Antibody recognition of an AIG2-like domain

The surface covered by this antibody Fv consisted of several β-strands and their neighboring loops, with charged and hydrophobic side chains and exposed backbone. It belonged to a gamma-glutamylcyclotransferase AIG2-like domain-containing protein from Candidatus Pelagibacteraceae. All structures and outcomes described here were computed, not measured.

Target sequence: MIKALFVYGSLQPGAENEKYLKHIKGSWKEGYVLGNLVTEGWGSKIGFPVIRLNNKGDQIKGWLLESDELDRNWKMLDEFEGEEYKRSVTDIYLKDGSKQLAYIYELNE

Starting antibody: VH: QVQLVQSGAELKKPGASVKLSCKASGYTFTDDSISWVKQATGQGLEWIGEISPSNGGTYYNEKFKGRATLTADKSTSTAYMELRSLRSEDSAVYFCARESKLYYFDIWGTGTTVTVSS VL: DIQMTQSPSSLSASVGDRVTITCKASDHVFNELAWYQQKPGQAPRLLISGASKLETGVPSRFSGSGTGKDYTLTISSLQPEDFATYYCQQNVIVNFTFGGGTKVEIK

Antibody residues carry H: or L: for the heavy or light chain, and target residues have no prefix. Numbering is sequential along each chain.

At the start, H:Glu50 formed salt bridges with Lys61 and Lys95, and H:Glu99 paired with Lys61, both glutamates lying near the like charge of Glu30. H:Thr58 and L:Val94 made backbone hydrogen bonds to Lys95 and Gln59, respectively. Each design was built from the running best and compared with it, and only improvements were carried forward.

The first design made H:Tyr103→Phe in CDR-H3, and the predicted effect was positive. Tyrosine had hydrogen-bonded to Gln12, Trp63 and the Gly62 backbone, whereas phenylalanine packed against Glu30, Lys61, Gly62 and Trp63. Removing the hydroxyl may have let the ring settle more closely. This became the running best.

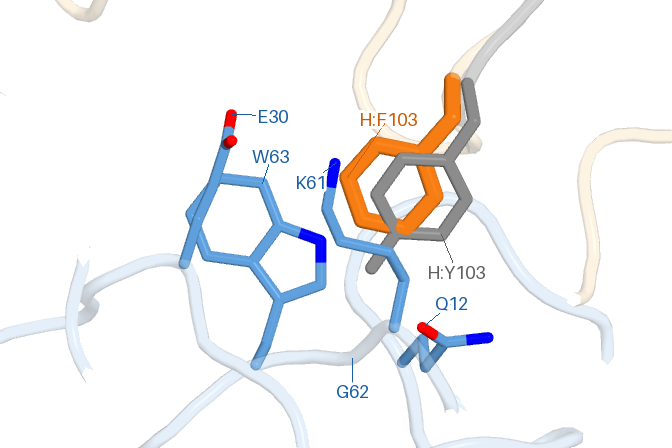
H:Tyr103→Phe, with the old side chain gray, the new one orange, and target residues Gln12, Glu30, Lys61, Gly62 and Trp63 blue. Here and below, any dashes link polar atoms that lie close in one sampled model; some don't hold up in repeat predictions, and the text doesn't count them.

Combining H:Ser54→Asp with the reversion H:Phe103→Tyr had a negative predicted effect. Neither residue at H:54, in CDR-H2, held a stable contact, while tyrosine regained its hydrogen bonds at the expense of packing. This fitted a preference for phenylalanine, although the added charge could have contributed.

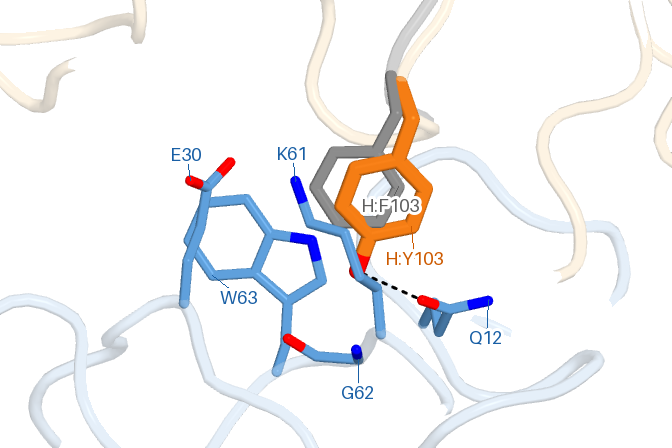
H:Phe103→Tyr beside Gln12, Lys61, Gly62 and Trp63.

For H:Leu102→Asn with H:Phe103→Tyr, the predicted effect was strongly negative. Leucine had rested on the loop at Gln12, Gly14 and Ala15, where asparagine offered only a hydrogen bond to the Gly14 backbone. Tyrosine now touched Glu30 and Lys61 without its earlier bonds. Poorer packing across CDR-H3 was a plausible shared cause.

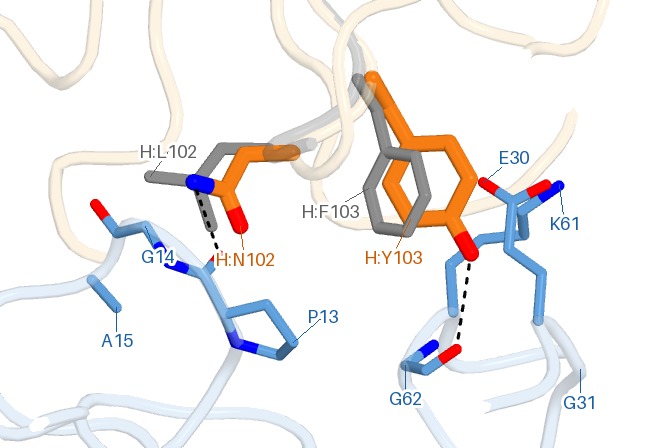
H:Leu102→Asn and H:Phe103→Tyr with Gly14, Ala15, Glu30 and Lys61.

H:Ser33→Tyr and H:Phe103→Pro together had a large negative predicted effect. The CDR-H1 serine had hydrogen-bonded to Glu30 and Lys95. The variant could not be placed reliably on the target, so crowding by tyrosine or loop distortion by proline remained conjecture.

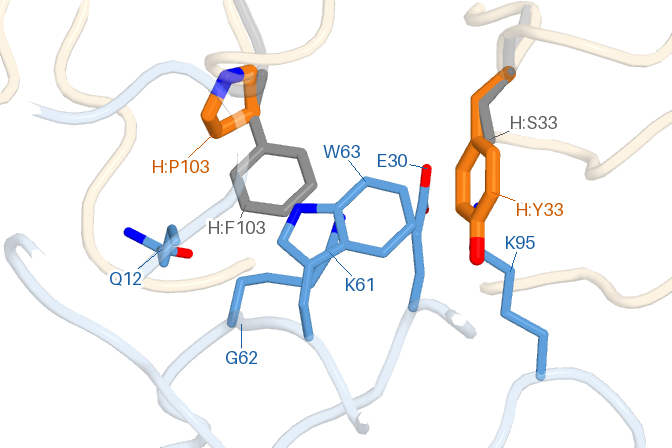
H:Ser33→Tyr and H:Phe103→Pro, laid onto the earlier design's pose, near Glu30, Lys61, Trp63 and Lys95.

The next design paired H:Ile51→Tyr with L:Phe96→Tyr, and its predicted effect was negative. In CDR-L3, packing against Lys61 gave way to a hydrogen bond. In CDR-H2, H:51 lost a marginal contact with Lys95, and H:Tyr59 lost its bond to the Tyr93 backbone. Either mutation could have been responsible.

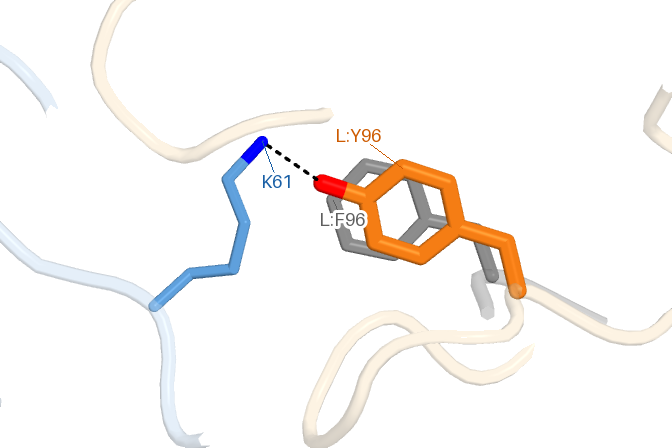
L:Phe96→Tyr next to Lys61.

With H:Asn55→Asp and L:Glu32→Arg, the predicted effect was positive. The CDR-L1 glutamate had made no lasting contact, but the longer arginine reached the Tyr8 backbone with a hydrogen bond, as suits a side chain rich in donors. H:Tyr59 also gained a bond to the Tyr32 backbone, and L:Val92 paired its backbone with that of Lys61. H:55 had no stable contact before or after, and its share was unresolved. Both mutations were carried forward.

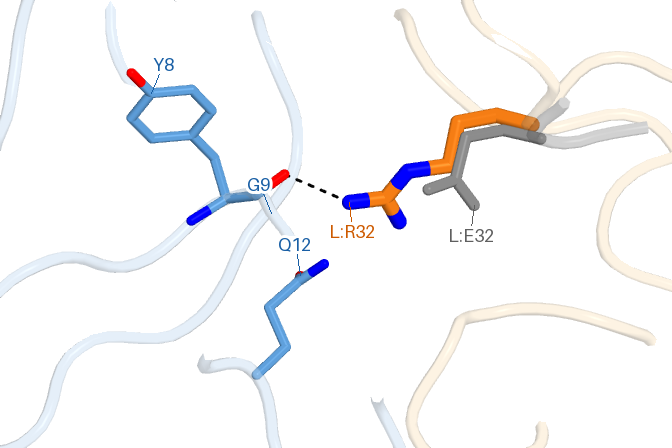
L:Glu32→Arg beside Tyr8, Gly9 and Gln12.

In CDR-L3, L:Val92→Ile and L:Ile93→Leu gave a positive predicted effect. Isoleucine at L:92 kept the backbone bond to Lys61 and, being a carbon larger, reached Leu37 and Pro49. Leucine at L:93 lay against Asp58 and Ile60 like its predecessor. Nearby, L:Phe30 shifted from Val38 and Thr39 toward Phe48. Better filling of this hydrophobic patch probably helped, and the pair joined the running best.

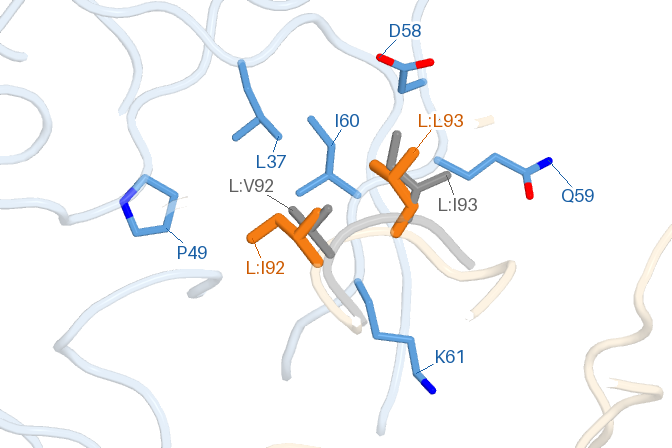
L:Val92→Ile and L:Ile93→Leu among Leu37, Pro49, Asp58, Ile60 and Lys61.

The predicted effect of H:Glu50→Tyr, in CDR-H2, was strongly negative. Tyrosine still touched Lys95, but the salt bridges to Lys61 and Lys95 disappeared, along with the hydrogen bonds from H:Ser52 and H:Thr58 to Lys95. Pairing with the lysines apparently far outweighed any repulsion from Glu30.

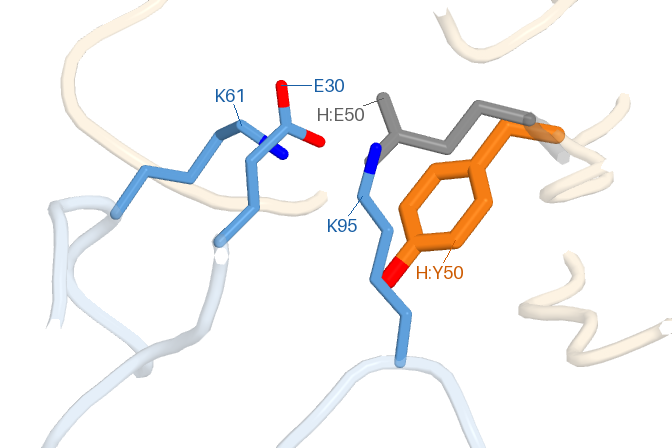
H:Glu50→Tyr with Glu30, Lys61 and Lys95.

H:Thr58→Leu was essentially neutral in the prediction. Both residues bonded to Lys95 backbone to backbone, which would explain why the side chain mattered little.

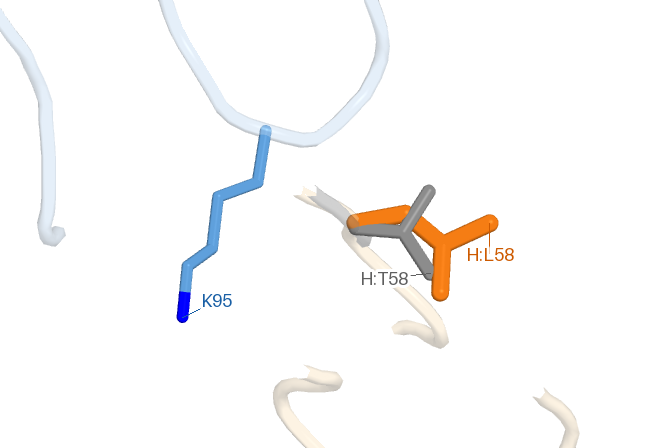
H:Thr58→Leu alongside Lys95.

A design carrying H:Glu99→Asn and L:Leu93→Val had a negative predicted effect. Uncharged asparagine gave up the CDR-H3 salt bridge to Lys61, and the shorter valine retained Asp58 but no longer reached Ile60. The costs of lost charge and lost packing could not be separated.

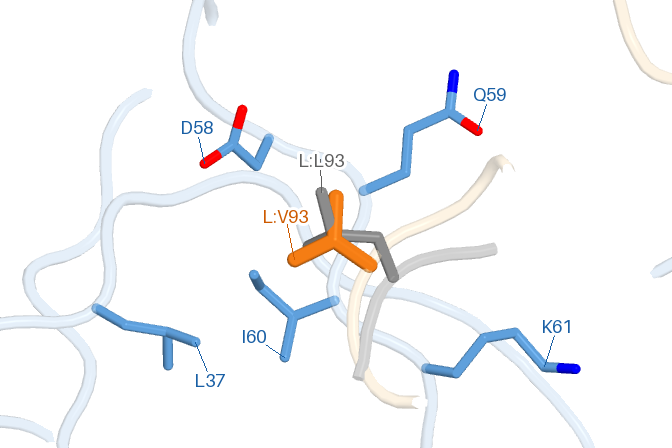
L:Leu93→Val near Asp58, Gln59 and Ile60.

When L:His28→Glu and L:Phe30→Tyr were made in CDR-L1, the predicted effect was negative. Glutamate touched Thr39 as histidine had. Tyrosine kept Leu37, Phe48 and Pro49, exchanged Ser44 for Gly43, and added a hydrogen bond to the Val38 backbone. These contacts did not explain the decline.

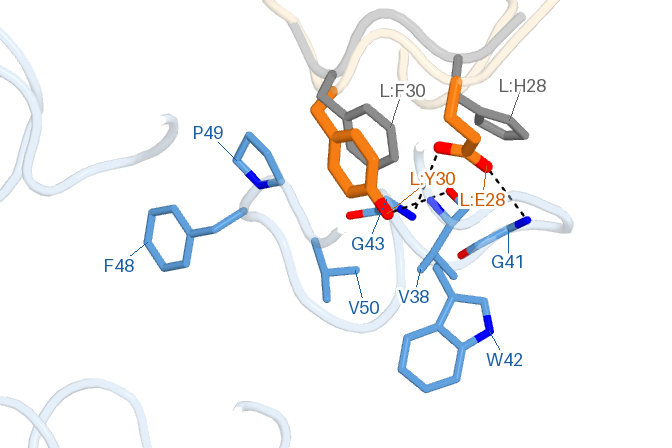
L:His28→Glu and L:Phe30→Tyr with Val38, Gly43, Phe48 and Pro49.

H:Thr58→Val with L:Asn91→Asp left the prediction about unchanged. Valine preserved the backbone bond to Lys95, and L:91 surrendered only a glancing contact with Lys61. The new carboxylate found no steady partner on the target.

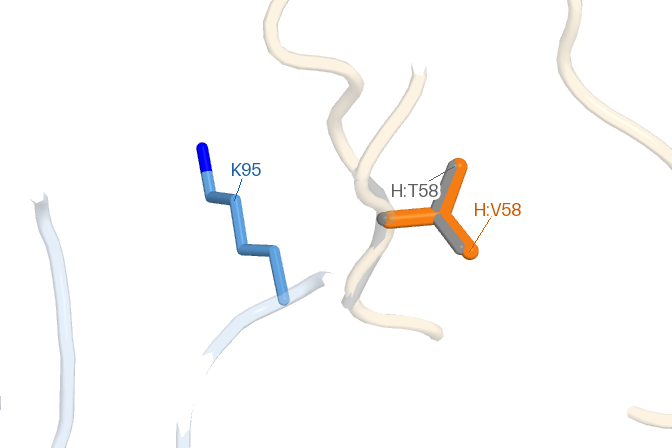
H:Thr58→Val beside Lys95.

For L:Phe30→Leu, the predicted effect was roughly neutral. The ring had covered Leu37, Ser44, Phe48 and Pro49, while leucine reached only Pro49. New packing of L:Ile92 on Ile60 and L:Phe96 on Lys61 may have compensated, or the ring's wider reach may have been worth little.

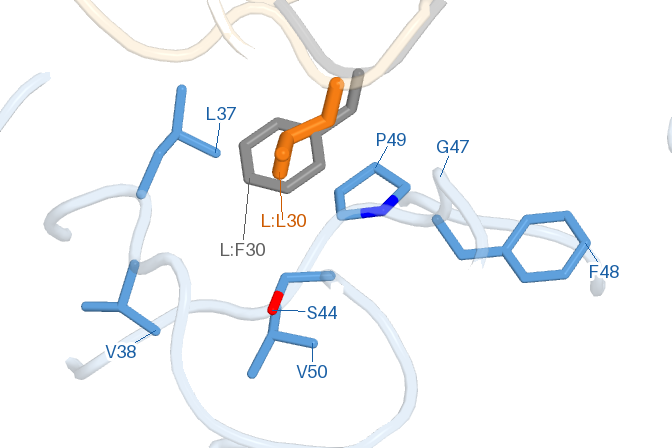
L:Phe30→Leu with Leu37, Ser44, Phe48 and Pro49.

H:Phe103→Thr produced a negative predicted effect. The small polar side chain kept contact with Lys61 but lost Glu30, Gly62 and Trp63, suggesting that this site needed the breadth of a ring.

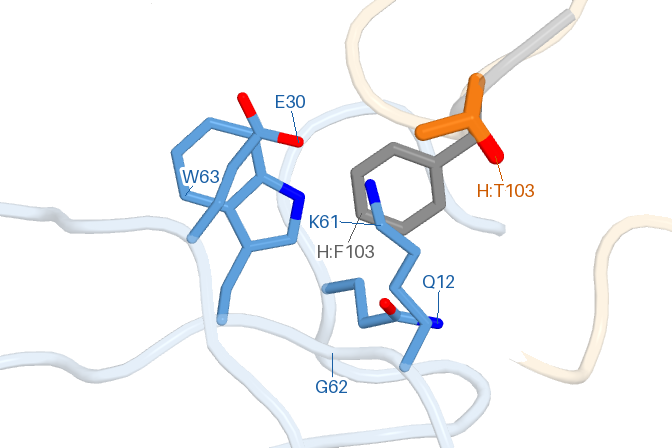
H:Phe103→Thr among Glu30, Lys61, Gly62 and Trp63.

The combination of H:Thr58→Val and L:Val94→Trp had a strongly negative predicted effect. Tryptophan touched Tyr32, Gln59 and Lys61 as valine had, but the backbone bond to Gln59 was gone, as was that between H:58 and Lys95. Because H:Val58 had been tolerated earlier, tryptophan was the likelier cause, its bulk perhaps holding the backbones apart.

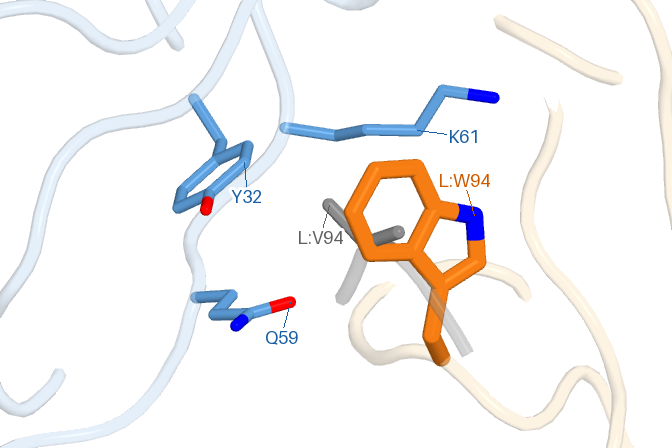
L:Val94→Trp beside Tyr32, Gln59 and Lys61.

Reversing a charge with H:Glu99→Arg had a large negative predicted effect. Arginine formed a salt bridge with Glu30, but the bridge to Lys61 was lost and a positive charge now sat near Lys61 and Lys95. Here too, the lysines seemed to govern which charge was preferred.

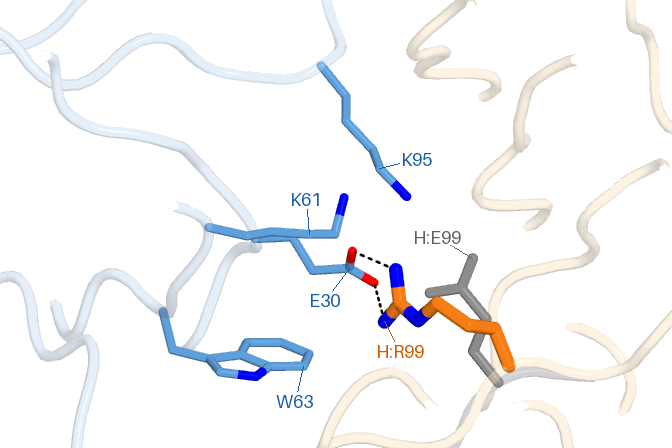
H:Glu99→Arg with Glu30, Lys61, Trp63 and Lys95.

For H:Ser33→Ile with L:Phe30→Trp, the predicted effect was negative. Isoleucine leaned on Glu30 but could not replace serine's hydrogen bonds to Glu30 and Lys95. Tryptophan spread onto Val38, Thr39 and Gly47 while leaving Phe48. The lost polar bonds may have outweighed the broader packing, though neither mutation was tested alone.

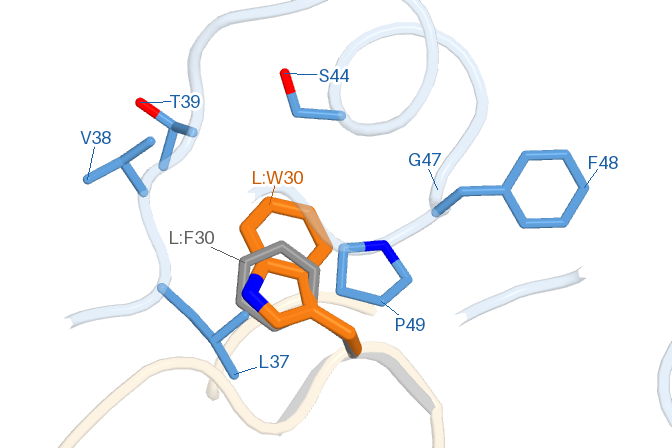
L:Phe30→Trp near Leu37, Val38, Thr39, Gly47 and Pro49.

L:Asn91→Tyr together with L:Leu93→Phe had no appreciable predicted effect. Tyrosine found no stable contact, while phenylalanine kept Asp58 and Ile60 and added Leu37. Elsewhere, Lys61 lost packing from H:Tyr59 and gained it from L:Phe96. The larger residues appeared to fit without benefit.

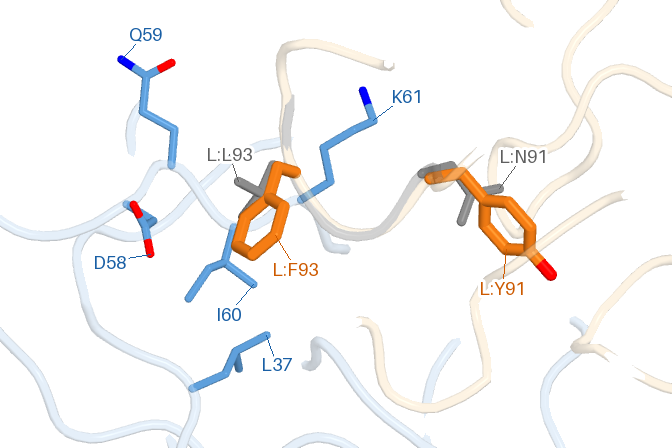
L:Asn91→Tyr and L:Leu93→Phe with Leu37, Asp58, Ile60 and Lys61.

The best design overall carried H:Asn55→Asp, H:Tyr103→Phe, L:Glu32→Arg, L:Val92→Ile and L:Ile93→Leu. It was predicted to be far better than the start, and its interface was modelled with confidence.

Final antibody: VH: QVQLVQSGAELKKPGASVKLSCKASGYTFTDDSISWVKQATGQGLEWIGEISPSDGGTYYNEKFKGRATLTADKSTSTAYMELRSLRSEDSAVYFCARESKLFYFDIWGTGTTVTVSS VL: DIQMTQSPSSLSASVGDRVTITCKASDHVFNRLAWYQQKPGQAPRLLISGASKLETGVPSRFSGSGTGKDYTLTISSLQPEDFATYYCQQNILVNFTFGGGTKVEIK

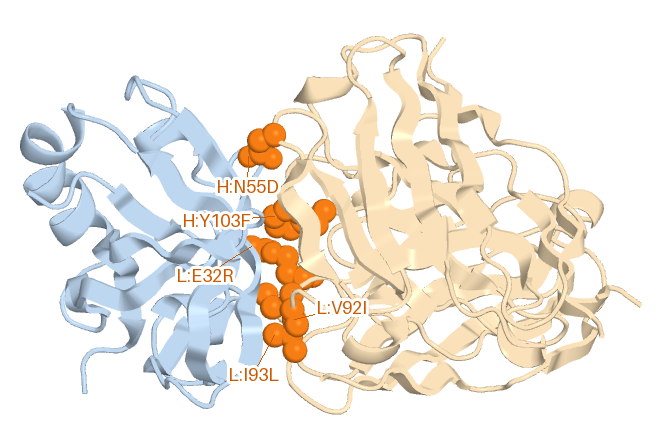
The final complex, with the target pale blue, the antibody pale orange and the side chains that differ from the start as orange spheres.

Against this target, the predictions favored a binder organized around Lys61 and Lys95, with glutamates at H:50 and H:99 and probably a small hydrogen-bonding residue at H:33. In CDR-H3 they favored nonpolar packing, clearly phenylalanine at H:103 and, less certainly, leucine at H:102. Backbone bonds from H:58, L:92 and L:94 completed this core, with H:Tyr59 lying across Tyr32 and Lys95. Evidence from paired mutations supported arginine at L:32, reaching the backbone around Tyr8 and Gly9, along with isoleucine at L:92, leucine or phenylalanine at L:93, and a compact valine at L:94.

The predictions tolerated variation at H:58 and L:91, and leucine at L:30. They disfavored removing or reversing the charges facing the lysines, shrinking H:103, and designs that put bulk at H:33 or L:94. Designs that traded nonpolar packing for a side-chain hydrogen bond also fared worse.